# Side-chain chemistry at a nanobody interface with an MFS transporter

A site that mixes aromatic rings with acidic side chains poses a problem of desolvation: a binder gains by covering nonpolar surface, but pays for any polar group it buries without a partner. Such a site was examined on an MFS transporter from unclassified Blastocatellia, of which the sequence below may be one domain. All structures and binding effects here were computed by a predictive model, and none was measured experimentally.

Target: MKSEFKFHDVLRVRFADTDLQGIVFNGNYLTYYDNAWTEYFRAMGLTYGFLLESGVDTVLARTSIEFKSVARFDDLLEVYARISSMGRTSLIFDFEIYPKDEDRLISKAISVYVCVDPKTLGKIEVPEWLRGQISEFEEREFRN

Starting nanobody: EVQLVESGGGLVQAGGSLRLSCVASGITLRNDIMAWYRQPPGNERDWVATITKRGTGYADSVKGRFTVSRDNAKNTLYLQMNSLEPEDTATYYCWDNSNKIWGQGTLVTVSS

A model of the two together, with the target as the first chain:
């Protein structure tokens, strides 16, 4: 439900995103979600560069994507993103995509990102400062 | 103009302590996302510590020895550096991530 989200990104479906039928190729939804991940953190003041420079990166460990309806060339899409839970080392993202000004669900996903040390790629705990920033942005408290 | 000015650097013997200050002018820091970085001689700039409204984080090399803090009434970010080692020798910079501003740096030299 859109009402559960504090944040969405907006993108326009490019010609390069589509197949011969003019429909977004399934794999390109991963790109939309990845961009929404990037813009989600930017909206709370955290560029990807700053995250790396502050000792944290993430790797995508698992994603589950549902395709509910199609998106076509030149559609304006809203990609909703939120962190729905945080574990000791993981951030669980929910994503939902809708056409602008419509309630028709195009796709949804649940993705598990694991926090890692940017230099070694070894697993680390979600940093205290990052956990706090996410809690402020989502206006809720998370338990490990 | 908006400026960040670091101070408190100097020469200190190994095992000693220093407190660095970063004073902002032209802006109010309040709850800005702020960080300390350092550049050892001849090397790239390394992350040291980050402070946000609700949390802090530290590089492994300084955990337990360094503490980042701020005093909003004084518009100042601090780095308390204890148990200094020669490897801590660097120019220390503060960064205001909210305004994208670097300080000018303050040199810390730790002698053995």
């Amino acid at each position: 439900m859109k009402s559960e989200f504090k944040f969405h990104d907006v993108l326009r479906v490019r010609f390069a995103d589509t197949d011969l039928q003019g429909i977004v190729f399934n794999g390109n939804y991963l790109t939309y979600y990845d961009n929404a991940w990037t813009e989600y953190f930017r909206a709370m003041g955290l560029t990807y560069g700053f995250l790396l420079e502050s000792g944290v990166d993430t790797v995508l460990a698992r994603t589950s994507i549902e395709f509910k309806s199609v998106a076509r060339f030149d559609d304006l899409l809203e990609v909703y993103a939120r962190i729905s839970s945080m574990g000791r080392t993981s951030l669980i993202f929910d994503f939902e995509i809708y056409p602008k000004d419509e309630d028709r669900l195009i796709s949804k996903a649940i993705s598990v990102y694991v926090c890692v040390d940017p230099k070694t790629l070894g697993k680390i705990e979600v940093p205290e400062w990052l956990r706090g920033q996410i809690s402020e942005f989502e206006e809720r408290e998370f338990r490990n | 103009e908006v400026q960040l000015v670091e101070s408190g650097g100097g020469l200190v013997q190994a095992g000693g302590s220093l407190r660095l200050s970063c004073v902002a002018s032209g802006i109010t820091l309040r709850n800005d996302i702020m960080a300390w970085y350092r550049q050892p001689p001849g090397n790239e700039r390394d992350w040291v510590a980050t402070i946000t409204k609700r949390g802090t984080g530290y590089a492994d090399s300084v955990k337990g020895r360094f503490t980042v803090s701020r005093d909003n009434a004084k518009n100042t970010l601090y780095l308390q550096m204890n148990s200094l080692e020669p490897e801590d020798t660097a120019t220390y910079y503060c960064w205001d991530n909210s305004n994208k501003i670097w300080g000018q740096g303050t040199l810390v030299t730790v002698s053995s």

Numbering is sequential along each chain and follows no antibody scheme. The nanobody initially met the target's F50 and W129 with its CDRs, E53 with its framework, and E136 and E141 with basic side chains. Every mutation was made in the nanobody, and each mutant was compared with its parent, the incumbent, meaning the best design so far.

## 1. T52I

T52I, in CDR2, was predicted to be damaging. Threonine had rested against the target's W129, and isoleucine additionally reached G132 and Q133. However, the binder's R54 stopped packing against target E136, suggesting that the longer side chain disturbed its neighbour.

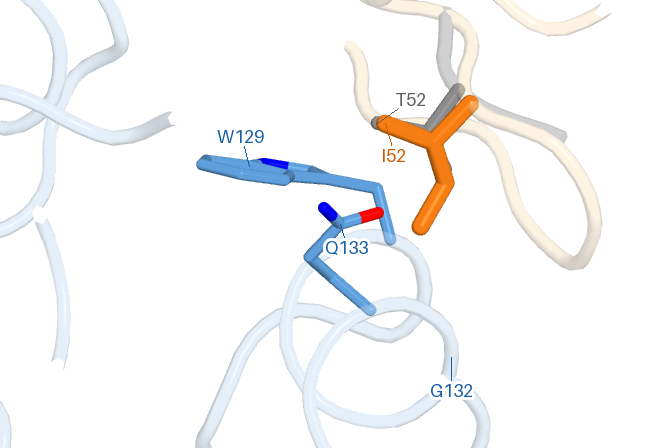
T52I near target W129, G132 and Q133, with the old side chain gray, the new one orange and target residues blue. In every panel, a dashed line is a polar contact in that particular model; a bond that most other predictions lack is treated as absent in the text.

## 2. T50D

The prediction for T50D, also in CDR2, was severely damaging. Threonine had hydrogen-bonded to the target's S54 and touched W129, whereas the mutant had no reliable pose. Burying a carboxylate beside an aromatic ring was probably too costly.

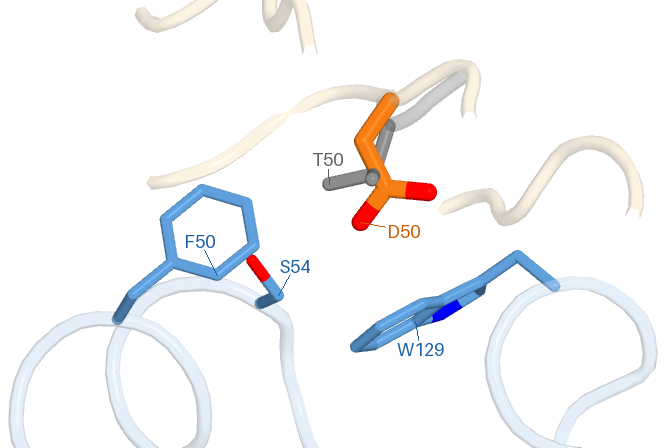
T50D laid onto the earlier pose, with target F50, S54 and W129.

## 3. I33L and W95F

Together, I33L in CDR1 and W95F in CDR3 were predicted to be highly damaging. Both original residues had contacted the target's F50, and I33 also G45, L46 and Q133. No placement could be trusted afterwards. Hydrophobicity was conserved, so shape may have mattered, although neither mutation could be blamed individually.

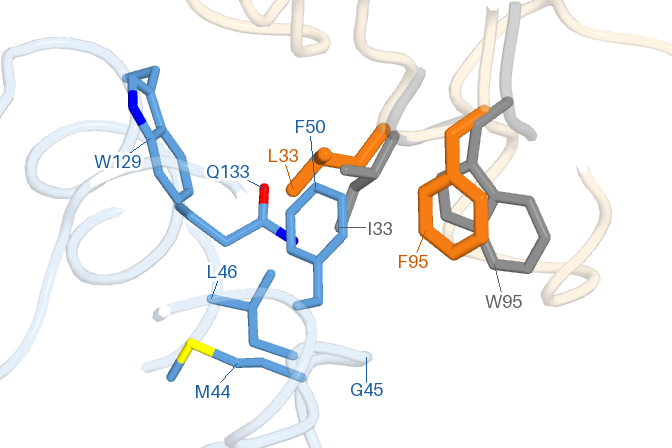
I33L and W95F with target residues including G45, L46, F50 and Q133.

## 4. N97L

In CDR3, N97L was predicted to be strongly damaging. Asparagine had hydrogen-bonded to the backbone of target G45 while lying against F50. Leucine is similar in size but cannot form that bond, and the complex became uncertain.

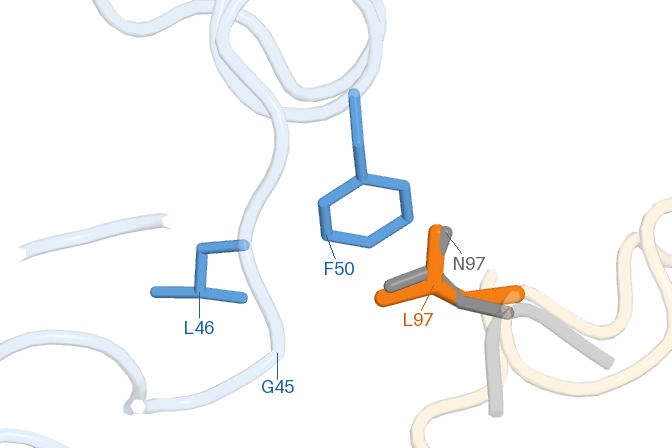
N97L beside target G45, L46 and F50.

## 5. K53H and G55K

Heavy damage was predicted for the CDR2 pair K53H and G55K. The binder's K53 had formed a salt bridge with target E136, and its G55 had grazed E128 and W129. The mutant lacked a dependable pose. Mostly neutral histidine could have weakened the ion pair, or lysine could have crowded the glycine's position.

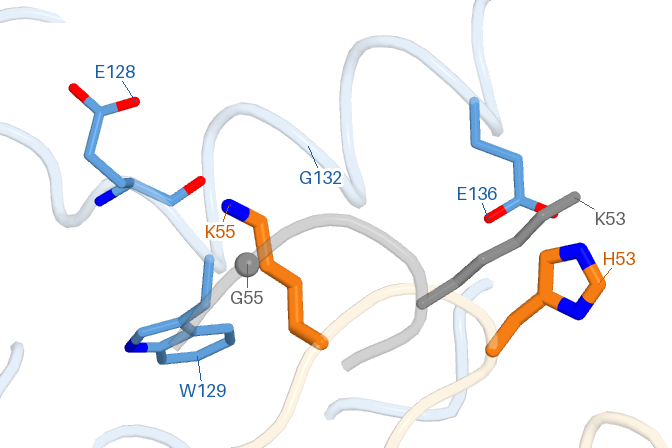
K53H and G55K with target E128, W129, G132 and E136.

## 6. I33V and R54F

Combining I33V with R54F was predicted to be very damaging. Valine retained only target F50, giving up G45, L46 and Q133. Phenylalanine lay against target G132, Q133 and E136 but forfeited arginine's salt bridges to E136 and E141, and the binder's K53 lost its packing on E136. Either mutation could have been responsible.

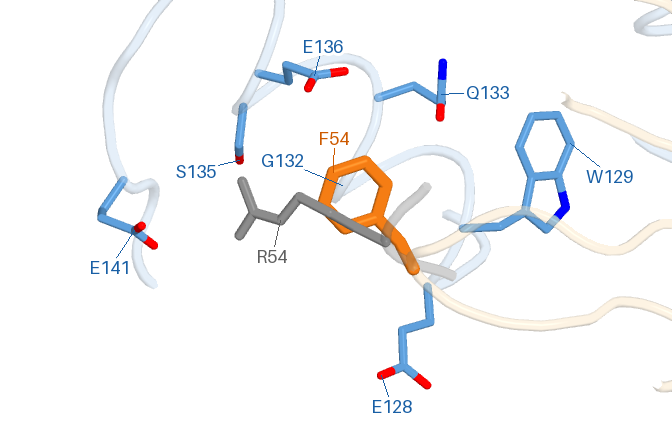
R54F among target residues including G132, Q133, E136 and E141.

## 7. N97M

N97M was likewise predicted to be severely damaging, and gave no credible pose. Methionine's flexibility apparently could not make up for the asparagine amide that had bonded to the target's G45 backbone.

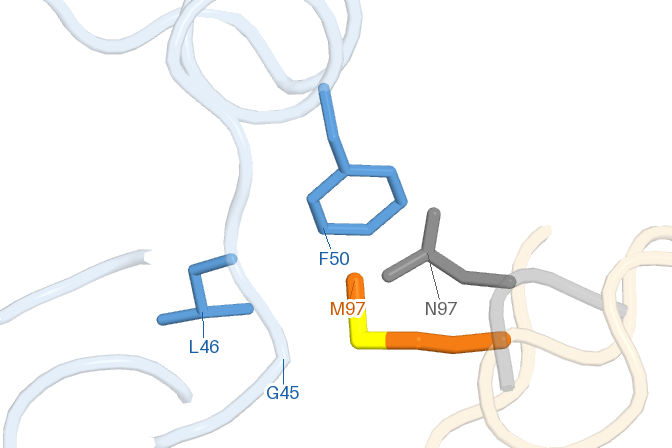
N97M beside target G45, L46 and F50.

## 8. R54K

R54K conserved the charge but was predicted to be damaging. Lysine still touched the target's G132, yet formed neither of arginine's salt bridges to E136 and E141. The reach and breadth of the guanidinium group therefore seemed important.

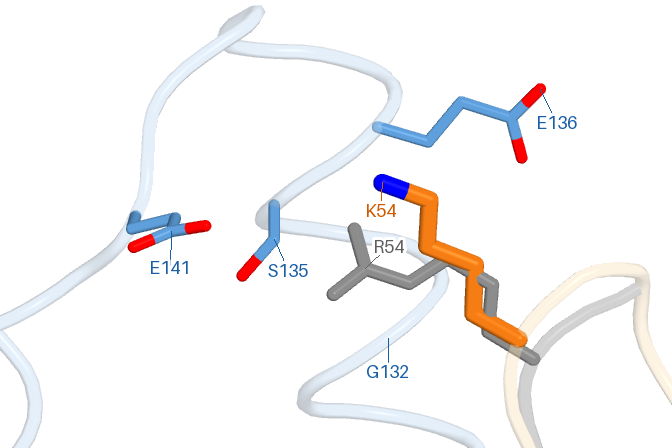
R54K with target G132, S135, E136 and E141.

## 9. T52P

T52P was predicted to be advantageous and became the incumbent. Proline kept the contact with target W129 and added Q133, while the binder's T56 gained a hydrogen bond to target E128. Since isoleucine had also reached Q133, the benefit more plausibly came from compactness or a shift in the loop.

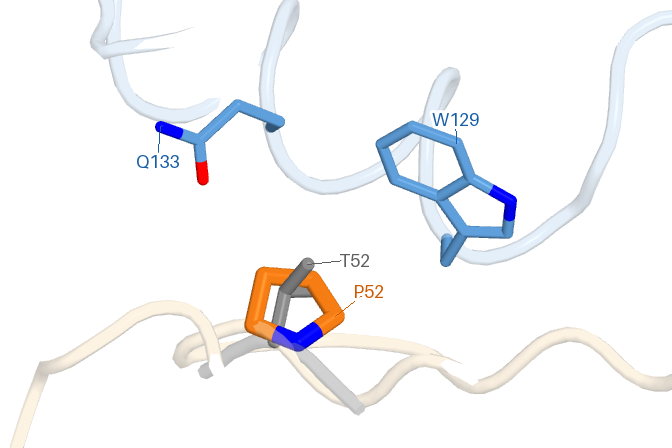
T52P against target W129 and Q133.

## 10. G55Y

On the new incumbent, G55Y was predicted to be highly damaging. Glycine had only brushed target E128 and W129, but tyrosine left the pose unresolved. This position may lack room for a side chain, or need a backbone conformation that favours glycine.

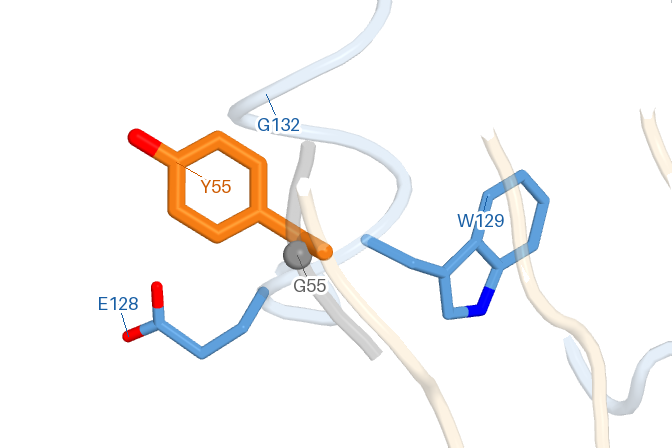
G55Y near target E128, W129 and G132.

## 11. P52R and R54L

The prediction for P52R with R54L was strongly damaging, with no trustworthy complex. A long, charged residue replaced the proline against target W129 and Q133, while leucine removed the charge that had paired with E136 and E141. Both were plausible liabilities, and their effects could not be separated.

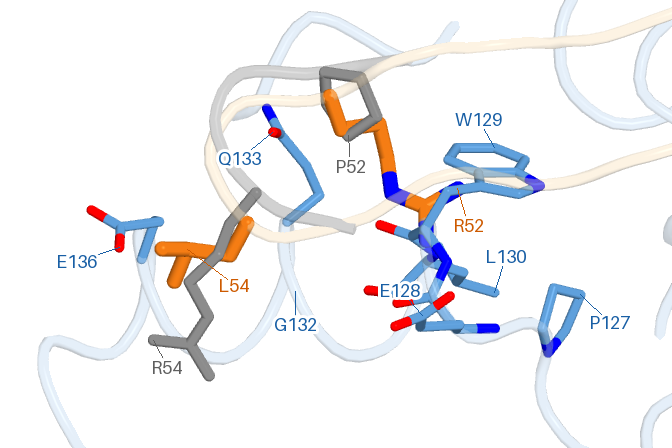
P52R and R54L laid onto the earlier pose, with target residues including W129, G132, Q133 and E136.

## 12. T50V

T50V was predicted to be advantageous and was carried forward alongside P52. Valine preserved threonine's packing on target F50 and W129 but lost the hydrogen bond to S54. The binder's T56 also lost its hydrogen bonds to target E128 and the W129 backbone. A methyl group evidently suited these aromatic surroundings better than a hydroxyl, an inference consistent with the aspartate result.

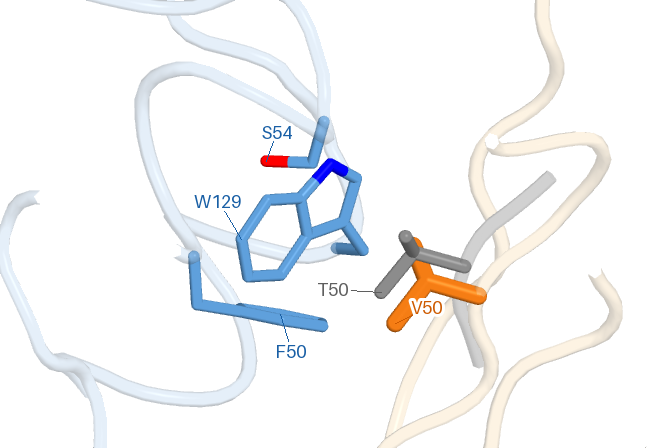
T50V with target F50, S54 and W129.

## 13. D32N

D32N, in CDR1, was predicted to be tolerated, with essentially no change, and the incumbent stood. Neither side chain made lasting contact with the target, so the charge probably mattered little.

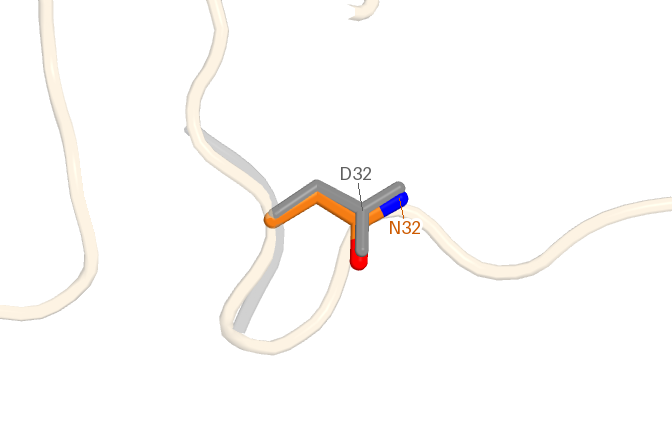
D32N, with no target residue close enough to be drawn.

## 14. N97S

Severe damage was predicted for N97S. Serine kept the hydrogen bond to target G45 but no longer touched F50. The binder's I33 also left that ring, and gains by its W95 on target F50 and its Y37 on target E53 did not compensate. With leucine and methionine, this suggested that position 97 needed both hydrogen bonding and sufficient bulk.

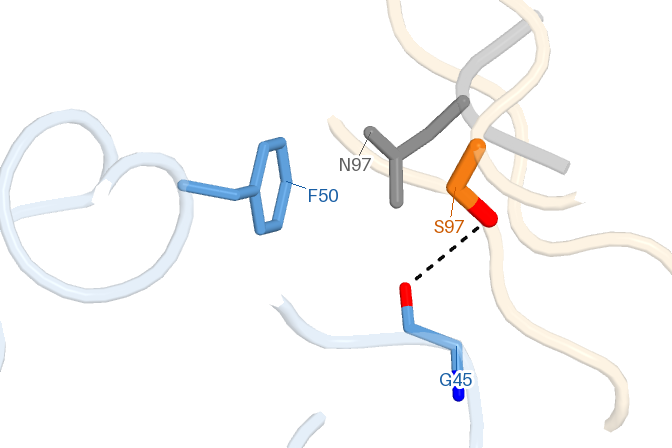
N97S beside target G45 and F50.

## 15. R30G and P52V

R30G in CDR1 and P52V were jointly predicted to be advantageous, and both joined V50 in the incumbent. Position 30 had no stable target contact before or after. Valine touched target W129 and Q133, where proline in this background had touched only W129, and the binder's Y37 gained packing on target E53. Valine's compact fit was a possible cause, but neither mutation was tested alone.

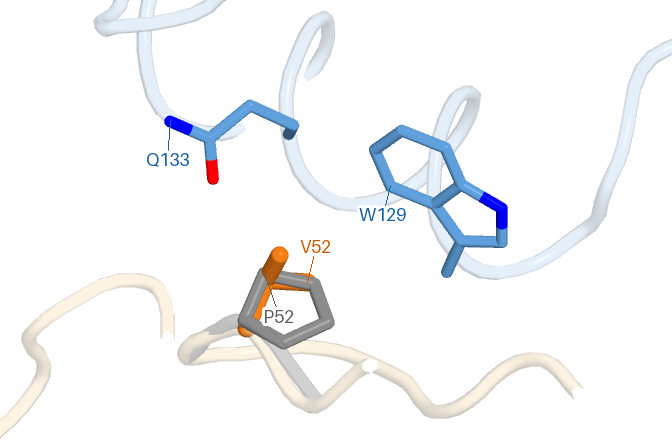
P52V against target W129 and Q133.

## 16. V50T and G55A

V50T with G55A was predicted to be very damaging. Threonine kept target W129 but lost F50, while alanine only skimmed E128 and W129. The binder's Y37 switched its hydrogen bond from target E53 to S54, and its R54 lost target G132 and the E141 salt bridge. Reversing an earlier gain probably contributed, and the added methyl group may have displaced the loop, but their shares remained unknown.

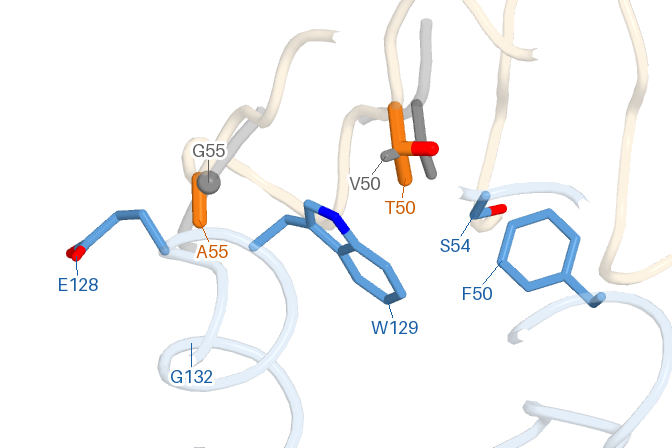
V50T and G55A with target F50, S54, E128, W129 and G132.

## The resulting design and the preferences of the site

The best design was mutant 15, which carried R30G, T50V and T52V relative to the start. It was predicted to be far better than the starting nanobody, with a confidently modelled interface.

Final nanobody: EVQLVESGGGLVQAGGSLRLSCVASGITLGNDIMAWYRQPPGNERDWVAVIVKRGTGYADSVKGRFTVSRDNAKNTLYLQMNSLEPEDTATYYCWDNSNKIWGQGTLVTVSS

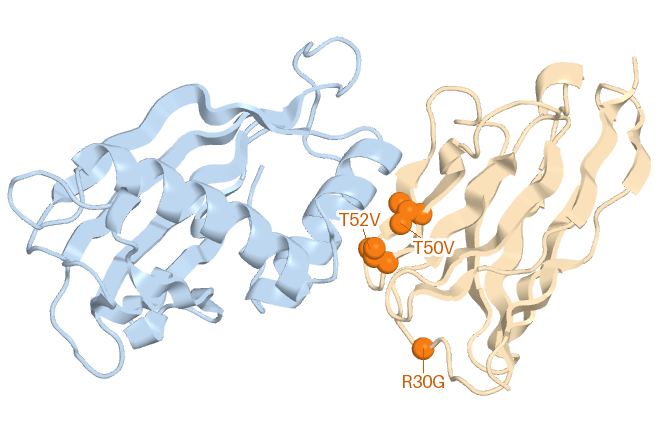
The final complex, with the target pale blue, the binder pale orange and side chains that differ from the start as orange spheres.

The predictions favoured compact nonpolar residues over the target's aromatic rings: valine at binder position 50 against F50 and W129, and valine or proline at 52 against W129 and Q133. The binder's I33 and A35 completed the cover of target F50, while its framework residues Y37 and W47 met target E53. Polar side chains were favoured where they had well-placed partners, notably the binder's N97 at the target's G45 backbone, and its K53 and R54 at target E136 and E141.

The predictions argued against aspartate at binder position 50, isoleucine at 52, and replacing N97 or R54, even conservatively. Every mutant that replaced the binder's G55 or I33 also fared much worse, although only G55Y was tested alone. Overall, the modelled site favoured a close fit to its aromatic surface that left the surrounding polar anchors undisturbed.